User: An arginine sits on a loop of the archaeal RNA polymerase subunit Rpo5, close to an aspartate. What does a nanobody need to bind there?

Target sequence: MSEEPETVQVFNVLNHELVPVHEVLDEDEAKALMARYGVKEDQLPKIQVADPAARAAGARPGDIIRVVRMSPTAGKAVAYRFVVEY

Starting nanobody: QVQLVESGGGVVQAGGSLRLSCAASGSTISGKRLAWYRQAPGNVRRLVAAISRIFDRTNYEDSVRGRFTISRDNAENTVSLQMNSLKPEDTAIYYCNVATRIKGVGRYEDSWGQGTQVTVSS

A model of the two together, with the target as the first chain:
Amino acid sequence: MSEEPETVQVFNVLNHELVPVHEVLDEDEAKALMARYGVKEDQLPKIQVADPAARAAGARPGDIIRVVRMSPTAGKAVAYRFVVEY
Amino acid sequence: QVQLVESGGGVVQAGGSLRLSCAASGSTISGKRLAWYRQAPGNVRRLVAAISRIFDRTNYEDSVRGRFTISRDNAENTVSLQMNSLKPEDTAIYYCNVATRIKGVGRYEDSWGQGTQVTVSS
Repeated sequence: MSEEPETVQVFNVLNHELVPVHEVLDEDEAKALMARYGVKEDQLPKIQVADPAARAAGARPGDIIRVVRMSPTAGKAVAYRFVVEY
Repeated sequence: QVQLVESGGGVVQAGGSLRLSCAASGSTISGKRLAWYRQAPGNVRRLVAAISRIFDRTNYEDSVRGRFTISRDNAENTVSLQMNSLKPEDTAIYYCNVATRIKGVGRYEDSWGQGTQVTVSS
């Protein structure tokens, strides 16, 4: 009958990892990223503009979103997504 | 604050061409999202064409693809819309739009022109 703090504990850990921060890059950040990649948007993974995280960030098609995930074990992870509509 | 003035509208026969121009002042259009919208009588304002602020990706409403071309000129601080093979259904007020992603605000701020009438007669 020691029951299931495991379920609560799993939710707590997953809550940290289920809601990564999504931020639309400003002009300077986008220019720096473009200089580093140098080319077309097909080098970036895509996110739909309708995605709830993209909508919450106020994104429009053609934006770049920085996705920041904080993990207690893996630390900070940063990824970029190109916003599309299709 | 960006101020926008459209020009180049008018009356044209079906099949004809027009070039709309939008002169921006008060701030540069470099690095900003640029668009043309149109509003026909009794309808909402709808996107016609846009240039993204990153990669300068162009996007067009399906009904104008292949006929309309949006372009920017950062040196002249203008955005243009070349409209070819015009149809009566292109009749609308055309609005220039510049959208700025302002540092610290976390959302777009849109600037609009007052619009220019395009009328395509059959």

Expert: That is target Arg60, near Asp63. Numbering sequentially along each chain, the binder's Tyr108 touches both, and its Asp110 forms a salt bridge with the arginine. The structures and binding changes here are computed from modelled interfaces, not measured. Each variant edits the best binder so far, called the template.

User: Should I expect arginine 57 to valine, in CDR2, to boost binding?

Expert: No, expect about the same binding. Valine still touches target Glu41 but gives up the salt bridge to it and the contact with target Phe82. That bridge appears dispensable.

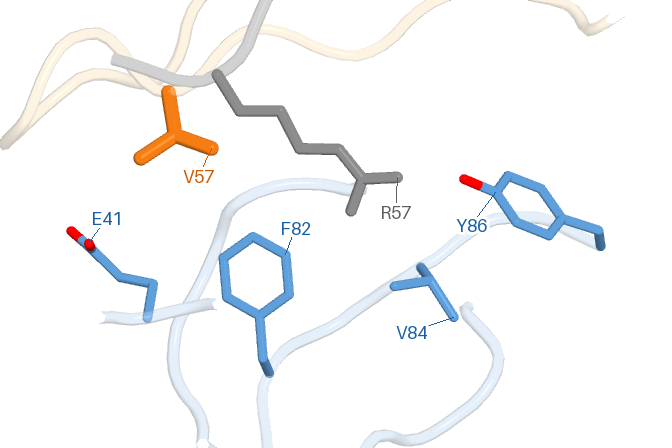
Arginine 57 to valine near target Glu41 and Phe82, with the old side chain gray, the new one orange and target residues blue. Throughout, dashed lines are the polar contacts of just the one model drawn; only those that persist from model to model count as bonds in the text.

User: Is it neutral to combine serine 52 to tryptophan in CDR2 with arginine 101 to tyrosine and tyrosine 108 to arginine in CDR3?

Expert: No, it is predicted to be very detrimental. In the template, these positions touch target Gly62, Val24 and Arg60, respectively. The variant has no reliable pose, so crowding by tryptophan and repulsion between arginines are only possibilities.

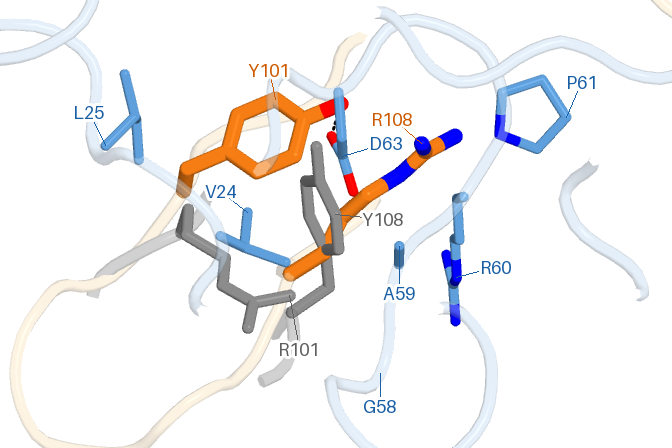
Arginine 101 to tyrosine and tyrosine 108 to arginine near target Val24, Arg60 and Asp63.

User: Would arginine 33 to glutamine, phenylalanine 55 to valine and tyrosine 108 to glutamate leave binding intact, or change it?

Expert: Expect a change, much for the worse. Two aromatic rings go at once, including the CDR2 ring lying against target Met34, Ile64 and Phe82. Lost packing is plausible, but the new contacts are uncertain and no single edit can be blamed.

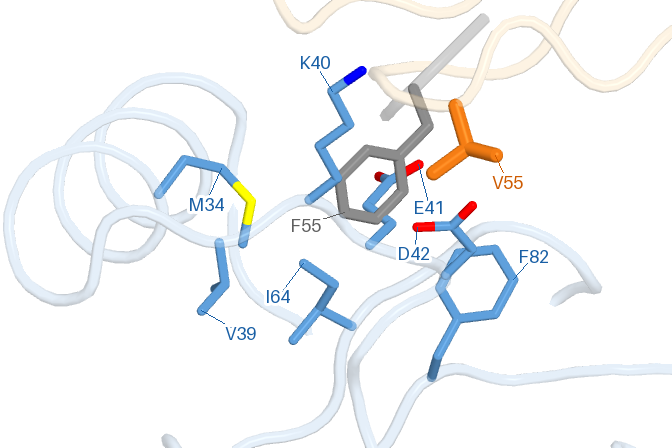
Phenylalanine 55 to valine near target Met34, Ile64 and Phe82.

User: What's the binding verdict on tyrosine 108 to serine alone?

Expert: Unfavorable: weaker predicted binding. Tyrosine rests against target Arg60 and hydrogen-bonds to target Asp63. Serine keeps a hydroxyl but is probably too short to do either job, though the variant cannot be placed with confidence.

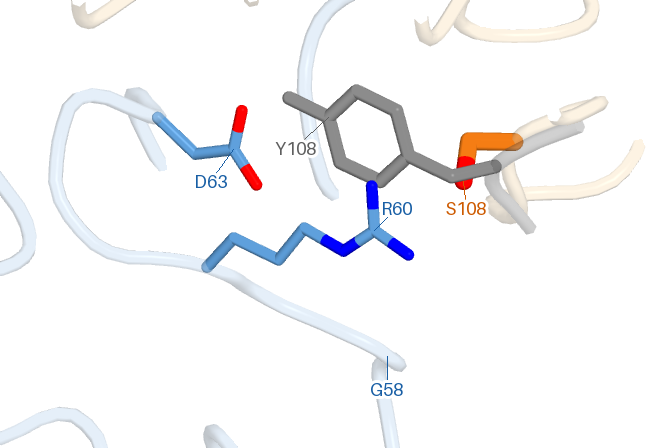
Tyrosine 108 to serine near target Arg60 and Asp63.

User: Is the glutamate 109 to leucine variant a poorer binder than the template?

Expert: No, it is modelled as equivalent. Neither side chain at this CDR3 position keeps hold of the target. The pose shifts, adding salt bridges to target Asp26 and Asp42 and shedding some CDR2 packing, with no net benefit.

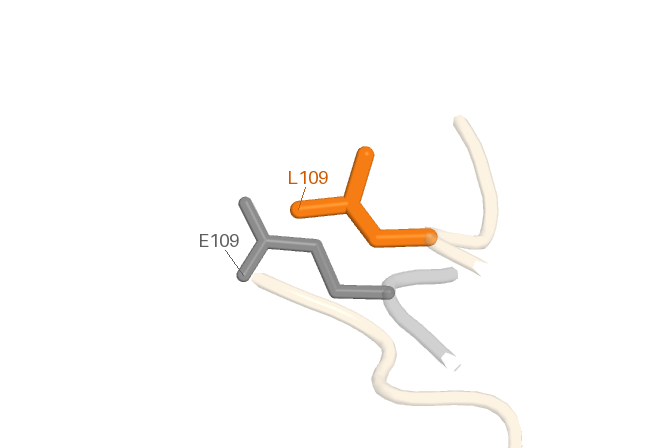
Glutamate 109 to leucine, with no target residue close enough to draw.

User: Should I expect a boost from serine 30 to aspartate, phenylalanine 55 to serine and alanine 99 to asparagine?

Expert: No, expect a steep decline. Binder Ser30 and Ala99 only graze target Glu27 and Arg60, whereas binder Phe55 is well packed. Losing the ring is a reasonable suspect, but the edits come together and yield no dependable pose.

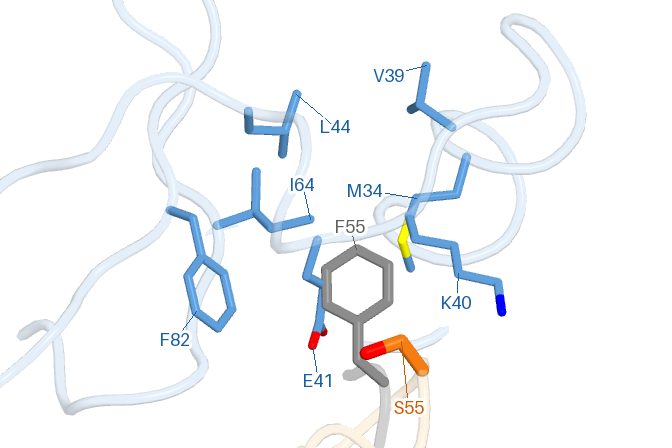
Phenylalanine 55 to serine near target Met34, Ile64 and Phe82.

User: Are glycine 31 to leucine, arginine 101 to isoleucine and lysine 103 to histidine neutral together?

Expert: Yes, neutral in the prediction. Isoleucine loses arginine's hydrogen bonds to the target backbone at Ala57 and Gly58, but lies against target Val24 and Asp26. The other new residues make no lasting contact. As the pose shifts, binder Lys32 takes over binder Arg53's links to target Leu25 and Asp63, which may compensate.

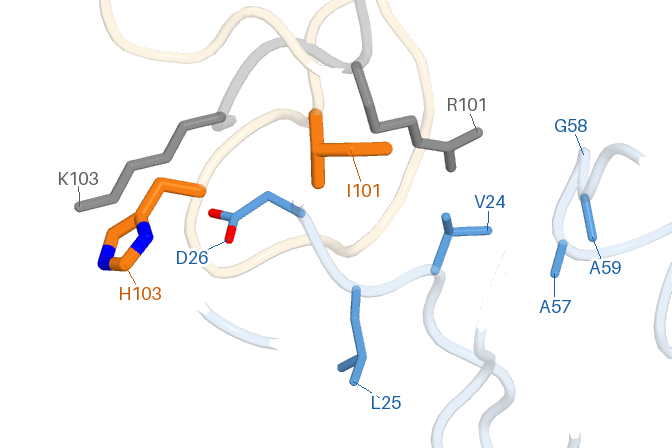
Arginine 101 to isoleucine and lysine 103 to histidine near target Val24 and Asp26.

User: Does tyrosine 108 to phenylalanine leave binding intact, or change it?

Expert: It changes predicted binding greatly for the worse, leaving no trustworthy pose. Only the hydroxyl is removed, which suggests that the hydrogen bond to target Asp63 matters. Taken with serine, this points to a need for a donor that can reach the aspartate.

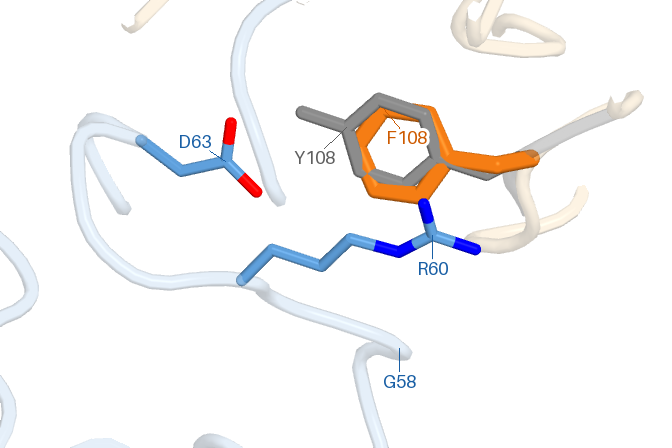
Tyrosine 108 to phenylalanine, laid onto the template's pose, near target Arg60 and Asp63.

User: What's the verdict on alanine 99 to valine, arginine 107 to glutamate and tyrosine 108 to asparagine, all in CDR3?

Expert: Unfavorable: much weaker computed binding. Binder Ala99 hardly reaches the target and Arg107 has no stable contact, so losing the tyrosine is the likeliest cause. Without a settled pose or separate edits, that remains an inference.

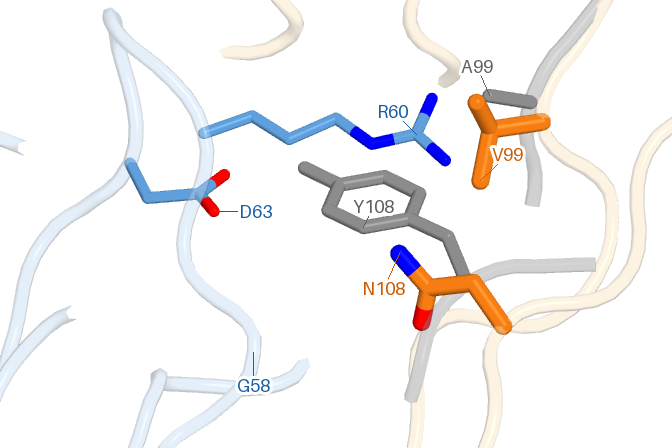
Tyrosine 108 to asparagine and alanine 99 to valine, laid onto the template's pose, near target Arg60 and Asp63.

User: Does arginine 33 to glutamate, in CDR1, make a poorer binder than the template?

Expert: Yes, a poorer one is predicted. Binder Arg33 touches target Arg60 despite their like charges, so reversing the charge looks attractive. Yet no convincing pose emerges, and the contacts don't explain the decline.

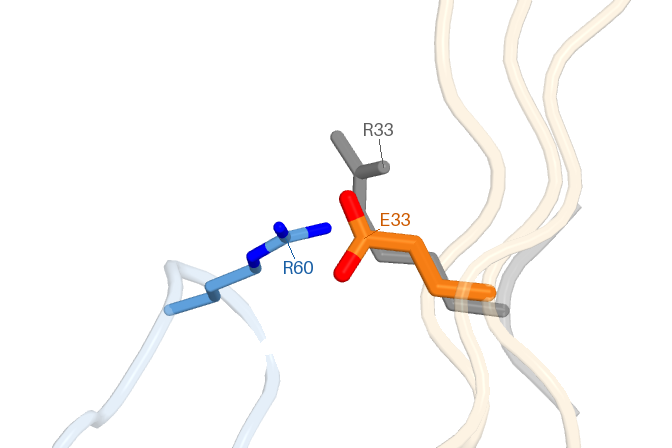
Arginine 33 to glutamate near target Arg60.

User: Should I expect phenylalanine 55 to lysine to boost binding?

Expert: No, expect a large decline. Lysine could in principle pair with target Glu41, but it probably cannot replace the ring's nonpolar packing against target Met34, Ile64 and Phe82. Its own contacts are unresolved.

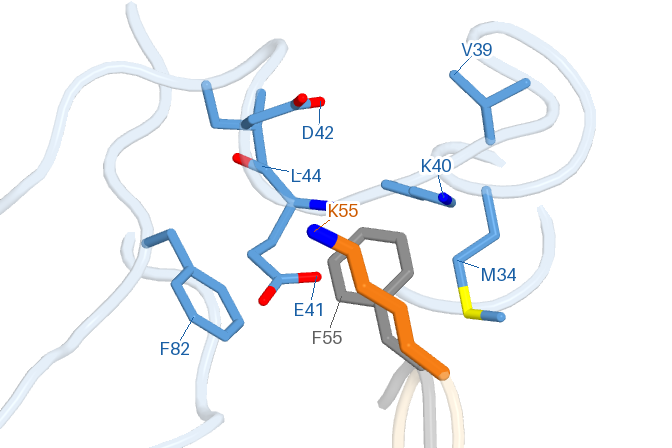
Phenylalanine 55 to lysine, laid onto the template's pose, near target Met34, Glu41 and Phe82.

User: Is the combination of arginine 53 to lysine, phenylalanine 55 to histidine and tyrosine 108 to tryptophan neutral?

Expert: No, it is computed to be highly detrimental. Binder Arg53 hydrogen-bonds to the backbone of target Leu25 and pairs with target Asp63. Keeping a positive charge and aromatic side chains is apparently not enough, though the uncertain pose hides which edit matters.

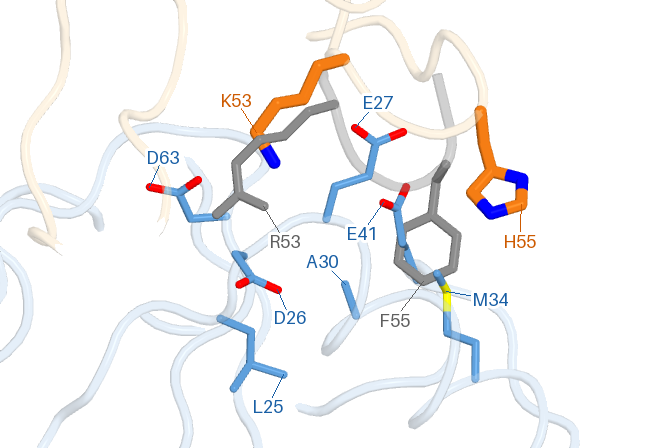
Phenylalanine 55 to histidine and arginine 53 to lysine near target Leu25, Met34 and Asp63.

User: Would glycine 31 to leucine, arginine 53 to histidine and arginine 101 to leucine preserve binding, or change it?

Expert: They are expected to leave it intact. Histidine keeps the backbone bond to target Leu25 but loses the bridge to target Asp63. Binder Leu31 meets target Glu27, and binder Leu101 meets target Val24 and Asp26, perhaps offsetting the losses. The starting design remains the template.

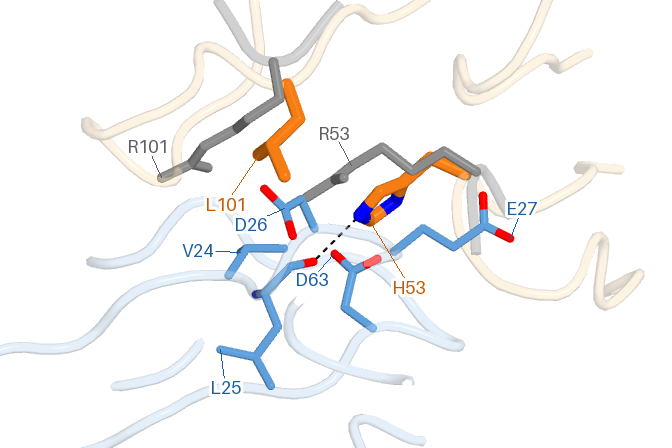
Arginine 53 to histidine and arginine 101 to leucine near target Val24, Leu25 and Asp26, with the old binder laid onto the new pose.

User: What's the verdict on arginine 57 to threonine, asparagine 59 to isoleucine and tyrosine 108 to histidine?

Expert: Favorable: stronger predicted binding, and this becomes the template. Threonine replaces the salt bridge to target Glu41 with a hydrogen bond. Isoleucine settles against target Pro61 and Phe82, a nonpolar surface that asparagine does not engage. Histidine retains the contact with target Arg60 and the bond to Asp63, adding one to the backbone of target Gly58.

The pose also shifts, bringing the binder's framework Leu47 onto target Pro61 and Glu85 while its Ile54 loses packing. No edit can take the credit alone.

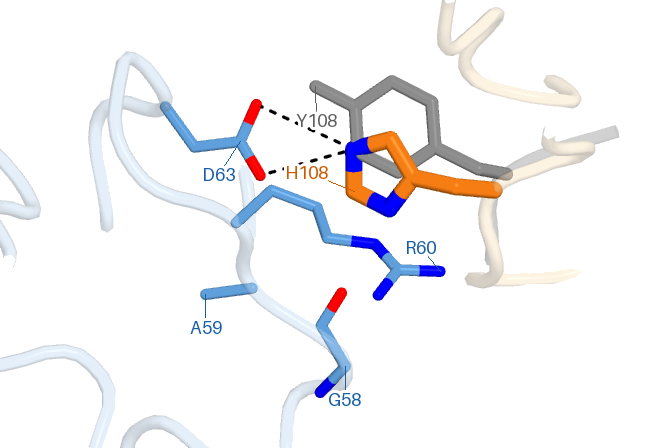
Tyrosine 108 to histidine near target Gly58, Arg60 and Asp63.

User: Is the aspartate 110 to tyrosine variant a poorer binder than this template?

Expert: Yes, far poorer by prediction, with no credible pose. This CDR3 aspartate forms a salt bridge with target Arg60. A bulky, uncharged ring cannot supply that pairing, which likely explains the drop.

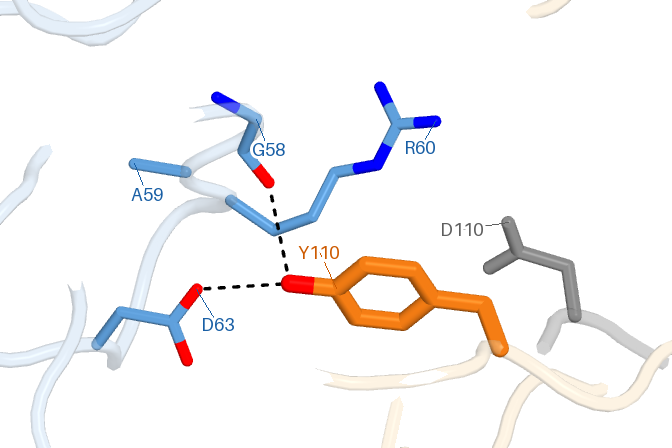
Aspartate 110 to tyrosine near target Arg60.

User: Should serine 52 to methionine, phenylalanine 55 to tyrosine and aspartate 110 to glutamate boost binding?

Expert: No, expect a sharp decline. In this template, binder Ser52 hydrogen-bonds to target Glu41, and binder Phe55 lies against target Ala30, Lys31, Met34 and Glu41. All three replacements are larger, so crowding is possible, but there is no firm pose to confirm it.

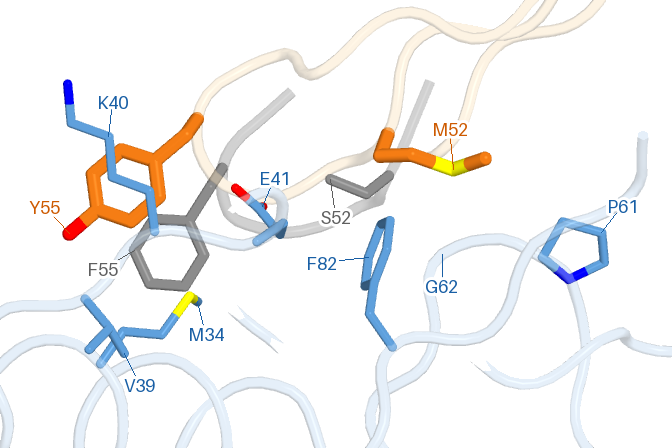
Phenylalanine 55 to tyrosine and serine 52 to methionine near target Met34, Glu41 and Phe82.

User: Is arginine 33 to threonine neutral as far as binding goes?

Expert: No, it is predicted to be beneficial, and it joins the template. Arginine's hydrogen bond to the backbone of target Pro61 gives way to a faint touch, so the contacts don't explain the gain. A small, uncharged residue may suit the surroundings of target Arg60 better than either arginine or glutamate, although the glutamate result comes from an earlier template.

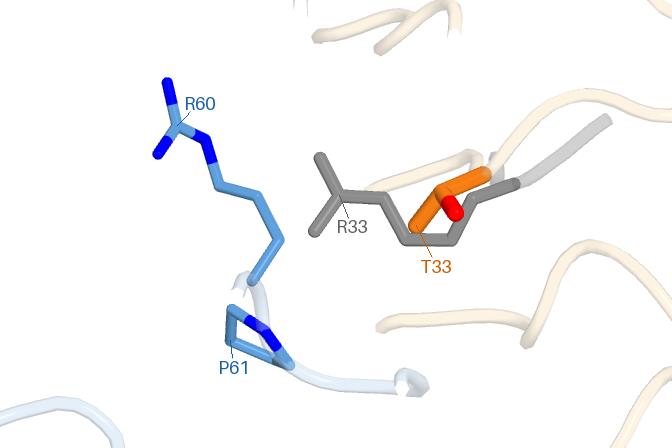
Arginine 33 to threonine near target Arg60 and Pro61.

User: What's the verdict on threonine 57 to lysine, isoleucine 59 to valine and arginine 101 to lysine?

Expert: Unfavorable: much weaker modelled binding. Threonine's bond to target Glu41 is removed, and valine offers less surface than isoleucine to target Pro61, Phe82 and Val84. Either could matter, as could the edit beside target Val24, since the variant's placement is unclear.

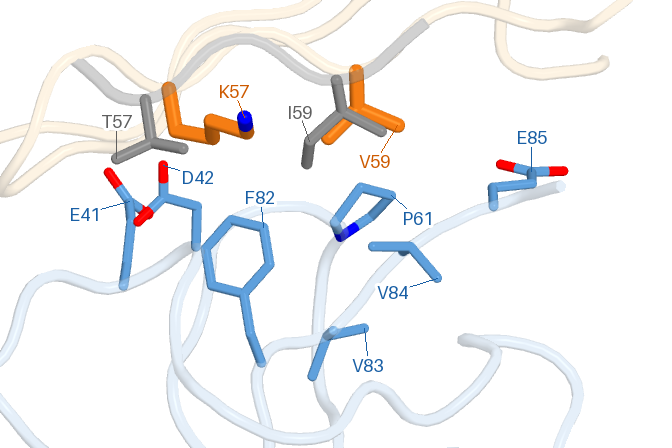
Isoleucine 59 to valine and threonine 57 to lysine near target Glu41, Pro61 and Phe82.

User: Do isoleucine 54 to threonine, arginine 101 to tyrosine and valine 105 to threonine leave binding intact, or change it?

Expert: They change predicted binding for the better, and all are kept. Tyrosine holds the contact with target Val24 and extends to Asp26. Binder Thr54 stays against target Lys31 but lets go of Glu27, while binder position 105 has no consistent contact before or after. Broader packing by the ring may help, as may a more polar residue beside a charged helix, but their effects aren't separated.

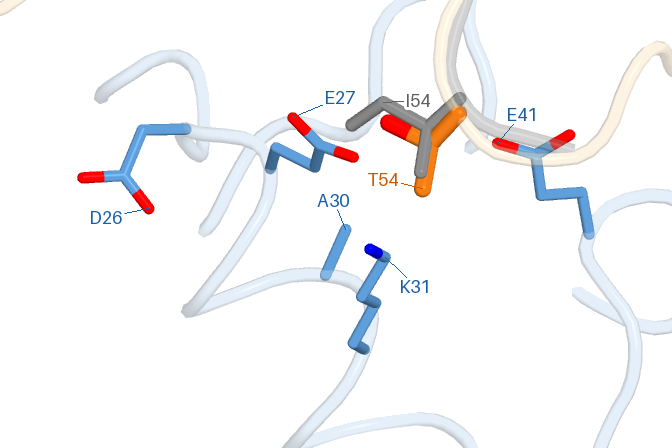
Isoleucine 54 to threonine near target Glu27 and Lys31.

User: Which design is best overall?

Expert: That last variant, which has a confidently modelled interface and far better predicted binding than the start. It carries Thr33, Thr54, Thr57, Ile59, Tyr101, Thr105 and His108.

Final sequence: QVQLVESGGGVVQAGGSLRLSCAASGSTISGKTLAWYRQAPGNVRRLVAAISRTFDTTIYEDSVRGRFTISRDNAENTVSLQMNSLKPEDTAIYYCNVATYIKGTGRHEDSWGQGTQVTVSS

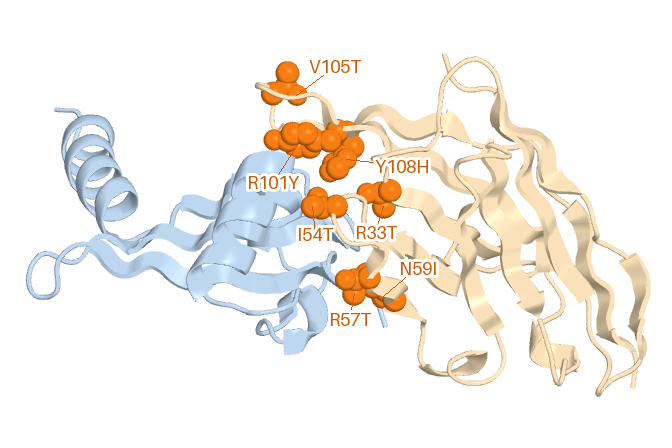
The final complex, with the target pale blue, the binder pale orange and side chains that differ from the start as orange spheres.

User: So what does this target want from a binder?

Expert: Around target Arg60 and Asp63, the predictions favor aspartate at binder position 110 and a ring that can donate a hydrogen bond at 108, either histidine or tyrosine. Nearby, they prefer a small, neutral threonine at binder position 33.

In CDR2, they favor Phe55 against the target helix bearing Met34. The best design also sets small hydroxyl residues at 52 and 57 against target Glu41, and isoleucine at 59 on target Pro61, Phe82 and Val84, though that evidence comes from combined edits. Its Arg53 bonds to the target backbone, as histidine also can, and its position 101 accommodates several large side chains against target Val24.

On the binder, the predictions argue against serine or phenylalanine at 108, lysine at 55, tyrosine at 110 and glutamate at 33. An opposite charge nearby on the target is not enough reason to introduce a charged residue.